The target is a thioredoxin from Campylobacterota, a member of a family of small proteins known for thiol-disulfide chemistry.

Target sequence: MKKITISLILIVLTLLAHDFGNVPEKKLSQIKKDRPLMVMIGKTHCIWCDSMAPQIKEIKEQYPKTVIYYMNVDKAPLDAINNNISELPVQLFYDKNGKEVARHVGYINKKGLLEYLRKYGVLVE

The binder is a 115-residue nanobody, numbered sequentially along its chain rather than by an antibody scheme.

Starting design: EVQLVESGGGLVQAGESLRLSCAASGSTSNAFITGWYRQPPGKQREGVAAIFSFEPPGYAESVKGRFAISKANAKNTVYLQMNSLRPEDTAVYYCKVLRGGNAYWGQGTQVTVSS

The two are predicted to dock like this:
Amino acid sequence: MKKITISLILIVLTLLAHDFGNVPEKKLSQIKKDRPLMVMIGKTHCIWCDSMAPQIKEIKEQYPKTVIYYMNVDKAPLDAINNNISELPVQLFYDKNGKEVARHVGYINKKGLLEYLRKYGVLVE
Amino acid sequence: EVQLVESGGGLVQAGESLRLSCAASGSTSNAFITGWYRQPPGKQREGVAAIFSFEPPGYAESVKGRFAISKANAKNTVYLQMNSLRPEDTAVYYCKVLRGGNAYWGQGTQVTVSS
């Protein structure tokens, strides 16, 4: 097996893990909730969170004005318990008044996530 | 269900230490996250510290460096070590456990810090 092939596999694996692209990482307590937005909540070494990361990255690239944040519960356990985050991943949806209007627990693919983003007025096309 | 009992509260002088315990009964060995809250007199309950299993804990800024949360999984017990206590730490202290989409609270233990 050639060195180039091994290096490419290693690079791809590291690039796929927790790569949310242009999605900023913030604690829930630090997010200004003055507009419709979504918060993706995950952790390091979460296989379902890792499976969602590239799909959320694609959404942010396609809809750059859509407001999405990522929170890593490993870095924010107090924010997690304050918001009753008991399973991972979770997607929280907020309206323009900072009210949580929906949450989804577990894995959801790009198509399903776009449906949520549209339904709750978060998607900016 | 899950029942939580806090203990270790009391009256102490400023600068002293206390250790609170939160003993859980029922199936809490797989609790996702455990934390301590406090309710000072005349104020709303506020988060103090939280811990996942085997992850670094998180603290409120007002207690960082003075308080330490720890977990004894074999005993189904979470501790809050409170050092360098101040009068403003006076509160009823509660533990909280999240498990399976549910939140469970203890009944609280009083901590009073006199100057």

The site comprises a helical stretch of the target, including P77, L78, I81 and N82, and the following loop, N84 to L88. The nanobody meets it with all three CDRs and its framework residue Y37. Structures and outcomes here are computed, not measured, so read every effect on binding as a prediction. Each variant is made from, and compared with, the best design so far, called the incumbent.

Q: What does G101N do in the binder's CDR3?

A: The variant is predicted to bind more weakly. G101 makes a backbone hydrogen bond to the target's S86, whereas asparagine holds no steady contact. The bond passes to the binder's G100, and although binder I33 gains target A80, binder F32 loses target L88. Glycine may permit a loop shape that asparagine disturbs.

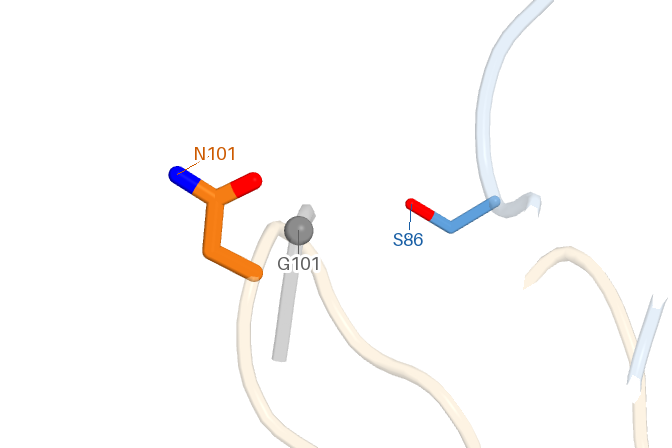
G101N near target S86, with the old side chain in gray, the new one in orange and target residues in blue. Only one of the repeated predictions is pictured each time, with dashes for its possible hydrogen bonds; the discussion ignores those that don't recur across predictions.

Q: How does R99Q, also in CDR3, compare?

A: Predicted binding is about the same. Neither arginine nor glutamine engages the target steadily, which probably makes the charge dispensable. Binder F52 loses contact with target P77 at no evident cost.

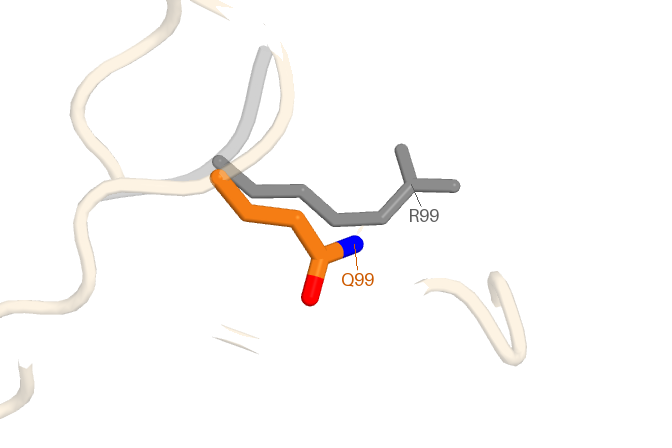
R99Q, with no target residue close enough to be drawn.

Q: What happens with L98I in CDR3?

A: This variant is expected to be a weaker binder. Leucine rests against the target's I81, N84, I85 and S86, and isoleucine keeps all but I85. Branching nearer the backbone may fit this stretch less well. Elsewhere, binder F32 gains target E87, and binder F52 trades target P77 for K43.

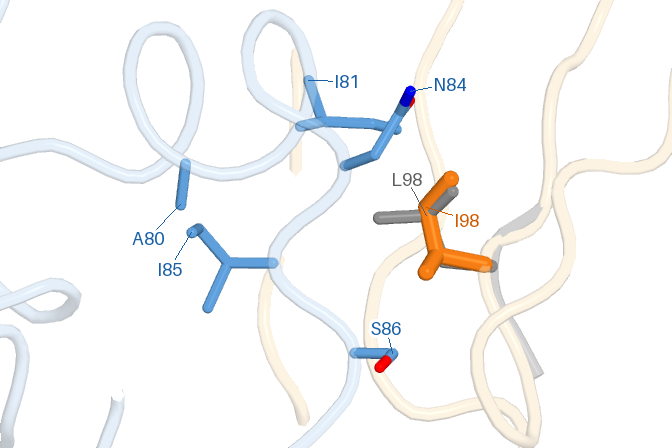
L98I beside target A80, I81, N84, I85 and S86.

Q: What about A50W+L98M+G101Q, spanning CDR2 and CDR3?

A: Binding is predicted to be far weaker, and the nanobody cannot be placed reliably on the target. In the incumbent, A50 sits against target P77, L78 and I81, L98 bridges helix and loop, and G101 bonds to S86. Tryptophan could well overfill alanine's space, but no substitution is tested separately.

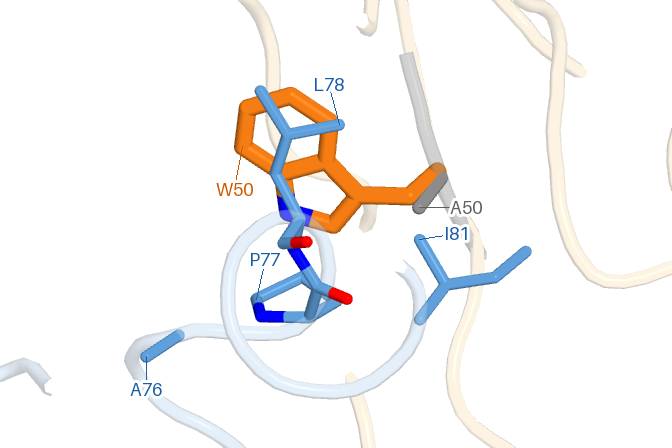
A50W laid onto the earlier design's pose, with target A76, P77, L78 and I81.

Q: How does the design respond to G35F in CDR1?

A: A much weaker binder is expected, with no dependable model of the complex. G35 only grazes the target's I81. The likely explanation is that the helix lies too close to leave room for a phenyl ring.

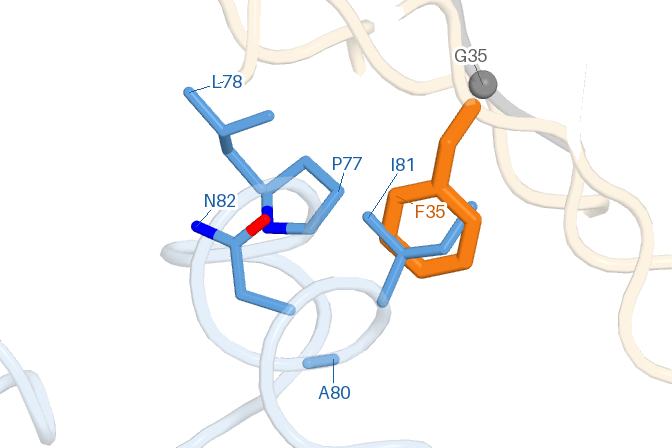
G35F laid onto the earlier design's pose, with target P77, L78, A80, I81 and N82.

Q: And G58V in CDR2?

A: The variant is predicted to bind far more weakly, and its placement is uncertain. G58 just brushes the target's P77. Valine may crowd the helix or restrict a backbone shape that glycine allows.

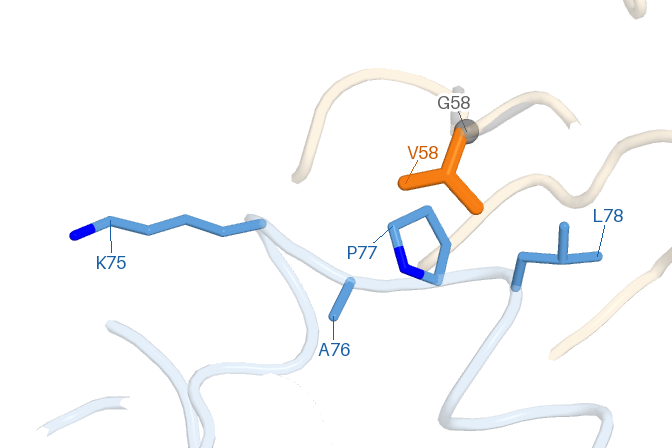
G58V laid onto the earlier design's pose, with target K75, A76, P77 and L78.

Q: What follows from I33W in CDR1?

A: It is expected to be a weaker binder. Isoleucine contacts the target's P77 and I81. Tryptophan adds V73, A80 and a hydrogen bond to the backbone of I85, but the binder's neighboring F32 loses target I85, S86 and L88. The large ring seems to win its contacts at that neighbor's expense.

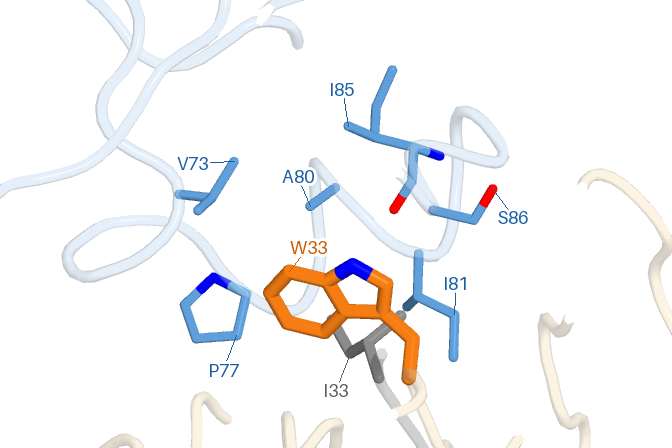
I33W among target V73, P77, A80, I81, I85 and S86.

Q: What does I33L do at the same position?

A: The variant is predicted to bind more tightly and becomes the incumbent. Leucine keeps the target's P77 and I81 and reaches A80, while binder F32 stays against the loop. A compact hydrophobic side chain appears to suit this nonpolar face of the helix. Binder F52 also exchanges target P77 for K43.

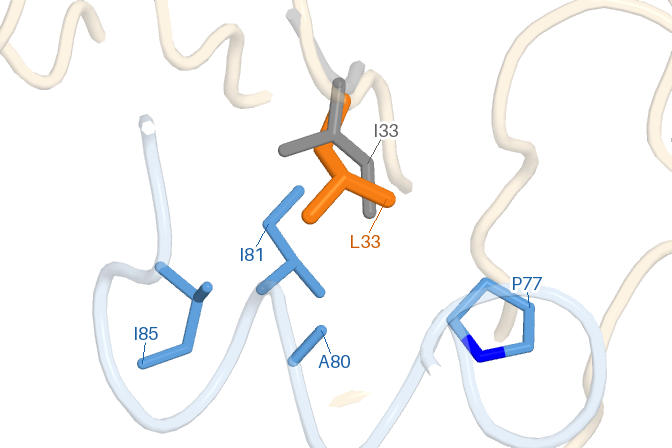
I33L beside target P77, A80, I81 and I85.

Q: With L33 in place, how does F52L in CDR2 fare?

A: A stronger binder is expected, so L52 is carried forward too. Phenylalanine touches the target's K43, V73 and D74, and leucine retains only D74. The contacts do not explain the gain, though a smaller side chain may settle more easily here.

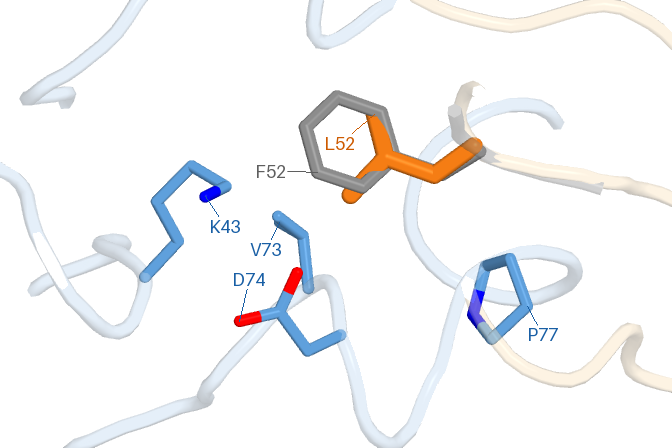
F52L near target K43, V73, D74 and P77.

Q: What is the effect of T28L in CDR1?

A: The variant is predicted to bind about as tightly as the incumbent, which stays. Neither residue holds a steady contact with the target, so the added hydrophobic surface presumably has nothing to bury against.

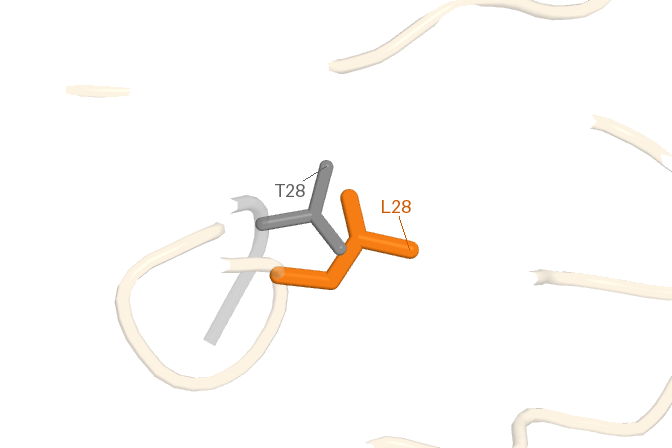
T28L, with no target residue within drawing distance.

Q: What comes of L33N in CDR1?

A: Predicted binding is much weaker. Leucine's contacts with target P77, A80 and I81 give way to glancing ones with I81, I85 and S86. Binder F32 also loses target I85, S86 and L88, although binder L52 gains P77. A polar amide is probably a poor partner for this hydrophobic patch.

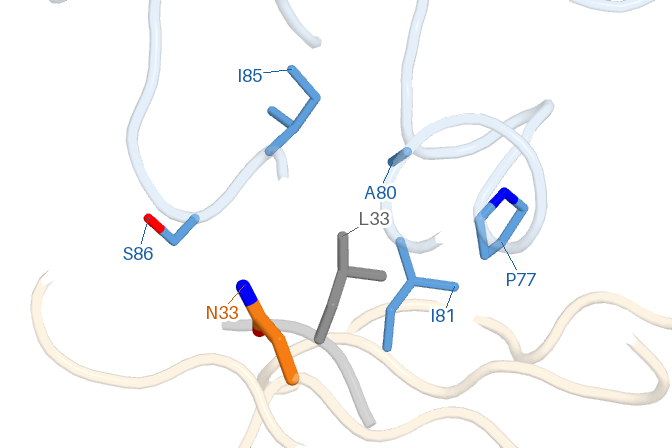
L33N near target P77, A80, I81, I85 and S86.

Q: And L33F?

A: This too is expected to be a far weaker binder. Phenylalanine keeps leucine's contacts and adds target V73. Binder F32 gains target E87 and binder E55 forms a salt bridge with target K43, while binder L52 loses target D74. These changes hardly account for so large a drop, but together with the tryptophan result they suggest that aromatic rings are too bulky here.

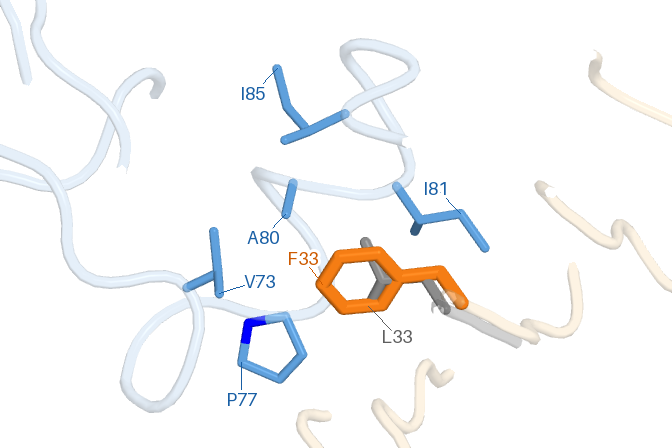
L33F among target V73, P77, A80, I81 and I85.

Q: How does L33I+E55G+G100R, across all three CDRs, turn out?

A: The variant is predicted to bind more tightly, and the new incumbent carries all three substitutions along with L52. Restoring I33 gives up target A80. E55G removes a negative charge that lay against the target's negative D74, leaving only a faint contact. Where G100 had no steady partner, R100 lies along target E87 and forms a salt bridge with it.

Elsewhere, binder F32 gains target E87, binder P56 meets target D74, and the backbone of binder F54 hydrogen-bonds to target K43. Both charge changes make chemical sense near acidic residues, but no substitution can be credited individually.

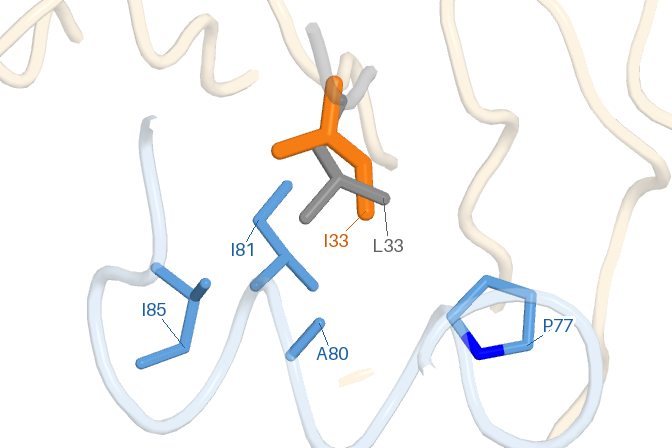
L33I beside target P77, A80, I81 and I85.

Q: What does Y59D do in CDR2?

A: Binding is expected to be essentially unchanged, and the incumbent stays. Tyrosine and aspartate both merely skim the target's L78. The salt bridge from binder R100 to target E87 disappears without an evident penalty.

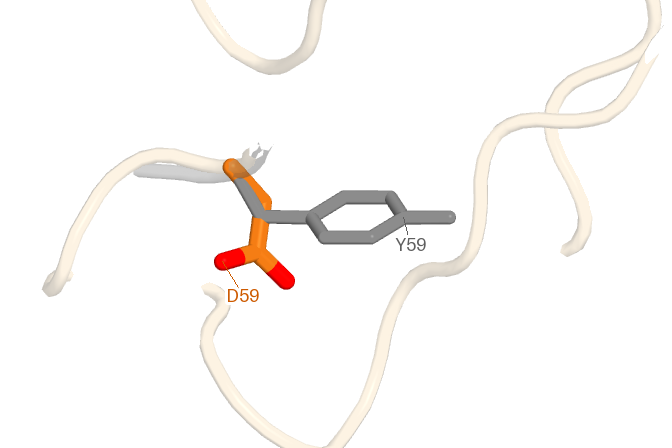
Y59D, with no target residue near enough to appear.

Q: How about R99S in CDR3?

A: The variant is expected to be neither a stronger nor a weaker binder. Serine, like arginine, makes only marginal contact with target S86. Binder R100 again loses its salt bridge, which suggests that this pairing is not essential.

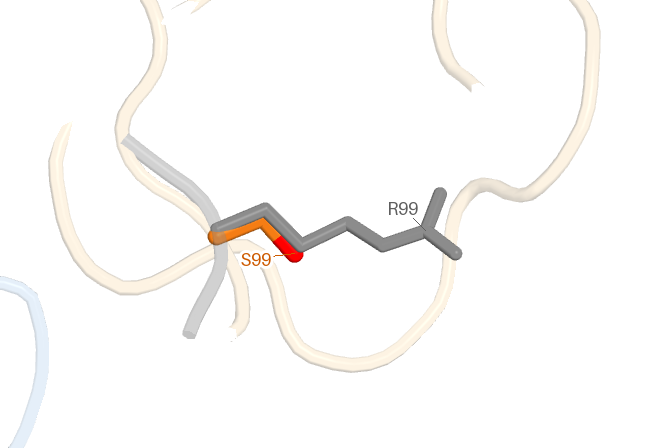
R99S, with no target residue in drawing range.

Q: What results from F54D in CDR2?

A: Predicted binding stays about level. A salt bridge to the target's K43 replaces the backbone hydrogen bond to that residue, but the aspartate also sits near the target's D74. Attraction and repulsion may roughly cancel.

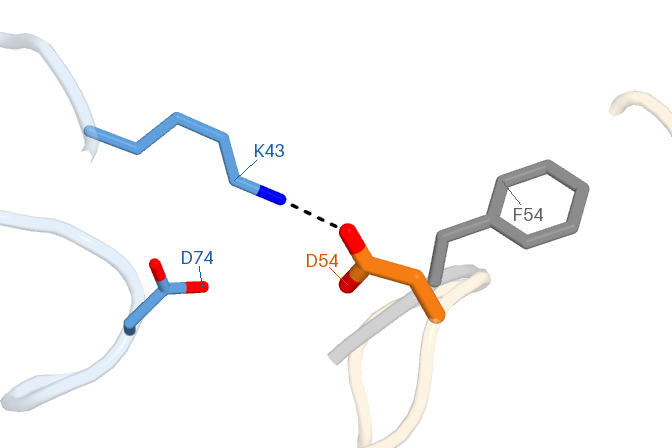
F54D near target K43 and D74.

Q: What happens with T34V+G55A+L98Y, one substitution in each CDR?

A: The variant is predicted to bind far more weakly, and no trustworthy arrangement of the complex emerges. In the incumbent, T34 and G55 lightly touch target I81 and D74, respectively, while L98 contacts I81, N84, I85 and S86. Tyrosine might be too large for leucine's place, but the other substitutions could be responsible as well.

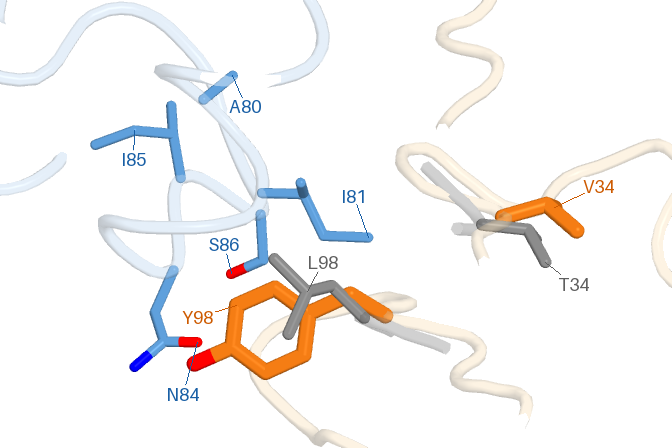
L98Y and T34V with target A80, I81, N84, I85 and S86.

Q: How does G58L in CDR2 compare?

A: It is expected to be a much weaker binder, again without a reliable placement. Leucine fares as valine did at this position beside the target's P77, which supports the idea that glycine's small size or flexibility matters.

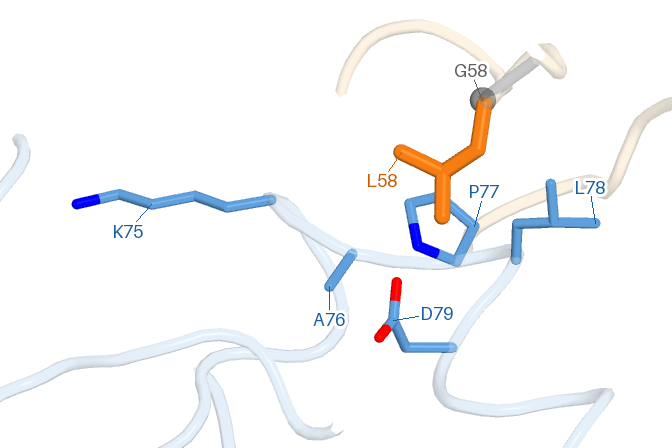
G58L laid onto the earlier design's pose, with target K75, A76, P77, L78 and D79.

Q: What does F54M do in CDR2?

A: Predicted binding is little changed, so the incumbent stands. Methionine preserves the hydrogen bond to target K43, which comes from the binder's backbone and needs no particular side chain.

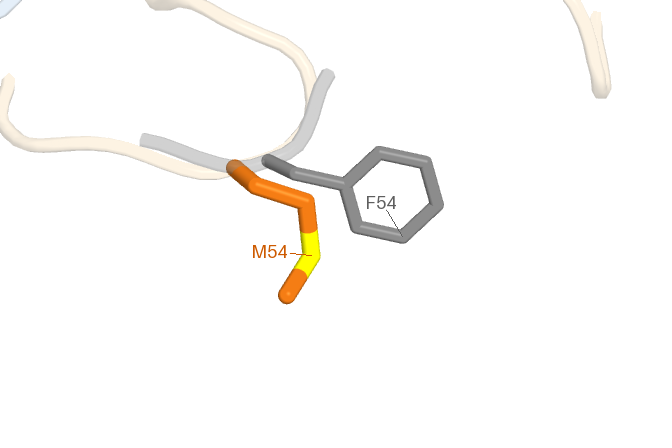
F54M, with no target residue close enough to show.

The best design overall is the start plus F52L+E55G+G100R, with position 33 back at isoleucine. Its interface is modeled with confidence, and it is predicted to bind far more tightly than the start.

Final design: EVQLVESGGGLVQAGESLRLSCAASGSTSNAFITGWYRQPPGKQREGVAAILSFGPPGYAESVKGRFAISKANAKNTVYLQMNSLRPEDTAVYYCKVLRRGNAYWGQGTQVTVSS

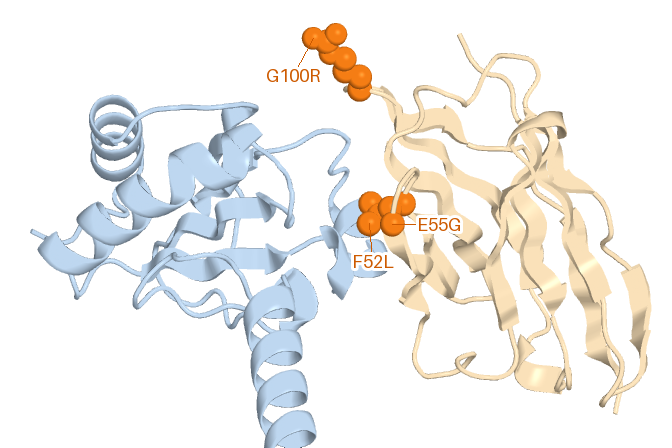
The whole final complex, with the target in pale blue, the binder in pale orange and side chains that differ from the start as orange spheres.

The predictions favor a close hydrophobic fit around the target's P77 and I81. On the binder, that means leucine or isoleucine at 33 and leucine at 98, with a small A50 retained. Leucine is preferred to phenylalanine at 52, beside target V73 and D74. Binder F32 covers the target's loop from I85 to L88, while Y37 hydrogen-bonds to target N82, and K96 to N84 and the backbone of I81. These three are never substituted, so their importance is inferred from contacts alone.

At the edges, the predictions favor glycine at binder 55 near target D74 and arginine at binder 100 near target E87, though only as part of a combined change. Binder positions 28, 54, 59 and 99 tolerate the substitutions tried without predicted gain. The models argue against aromatic rings or asparagine at 33, isoleucine at 98, and replacing the glycines at 35, 58 and 101.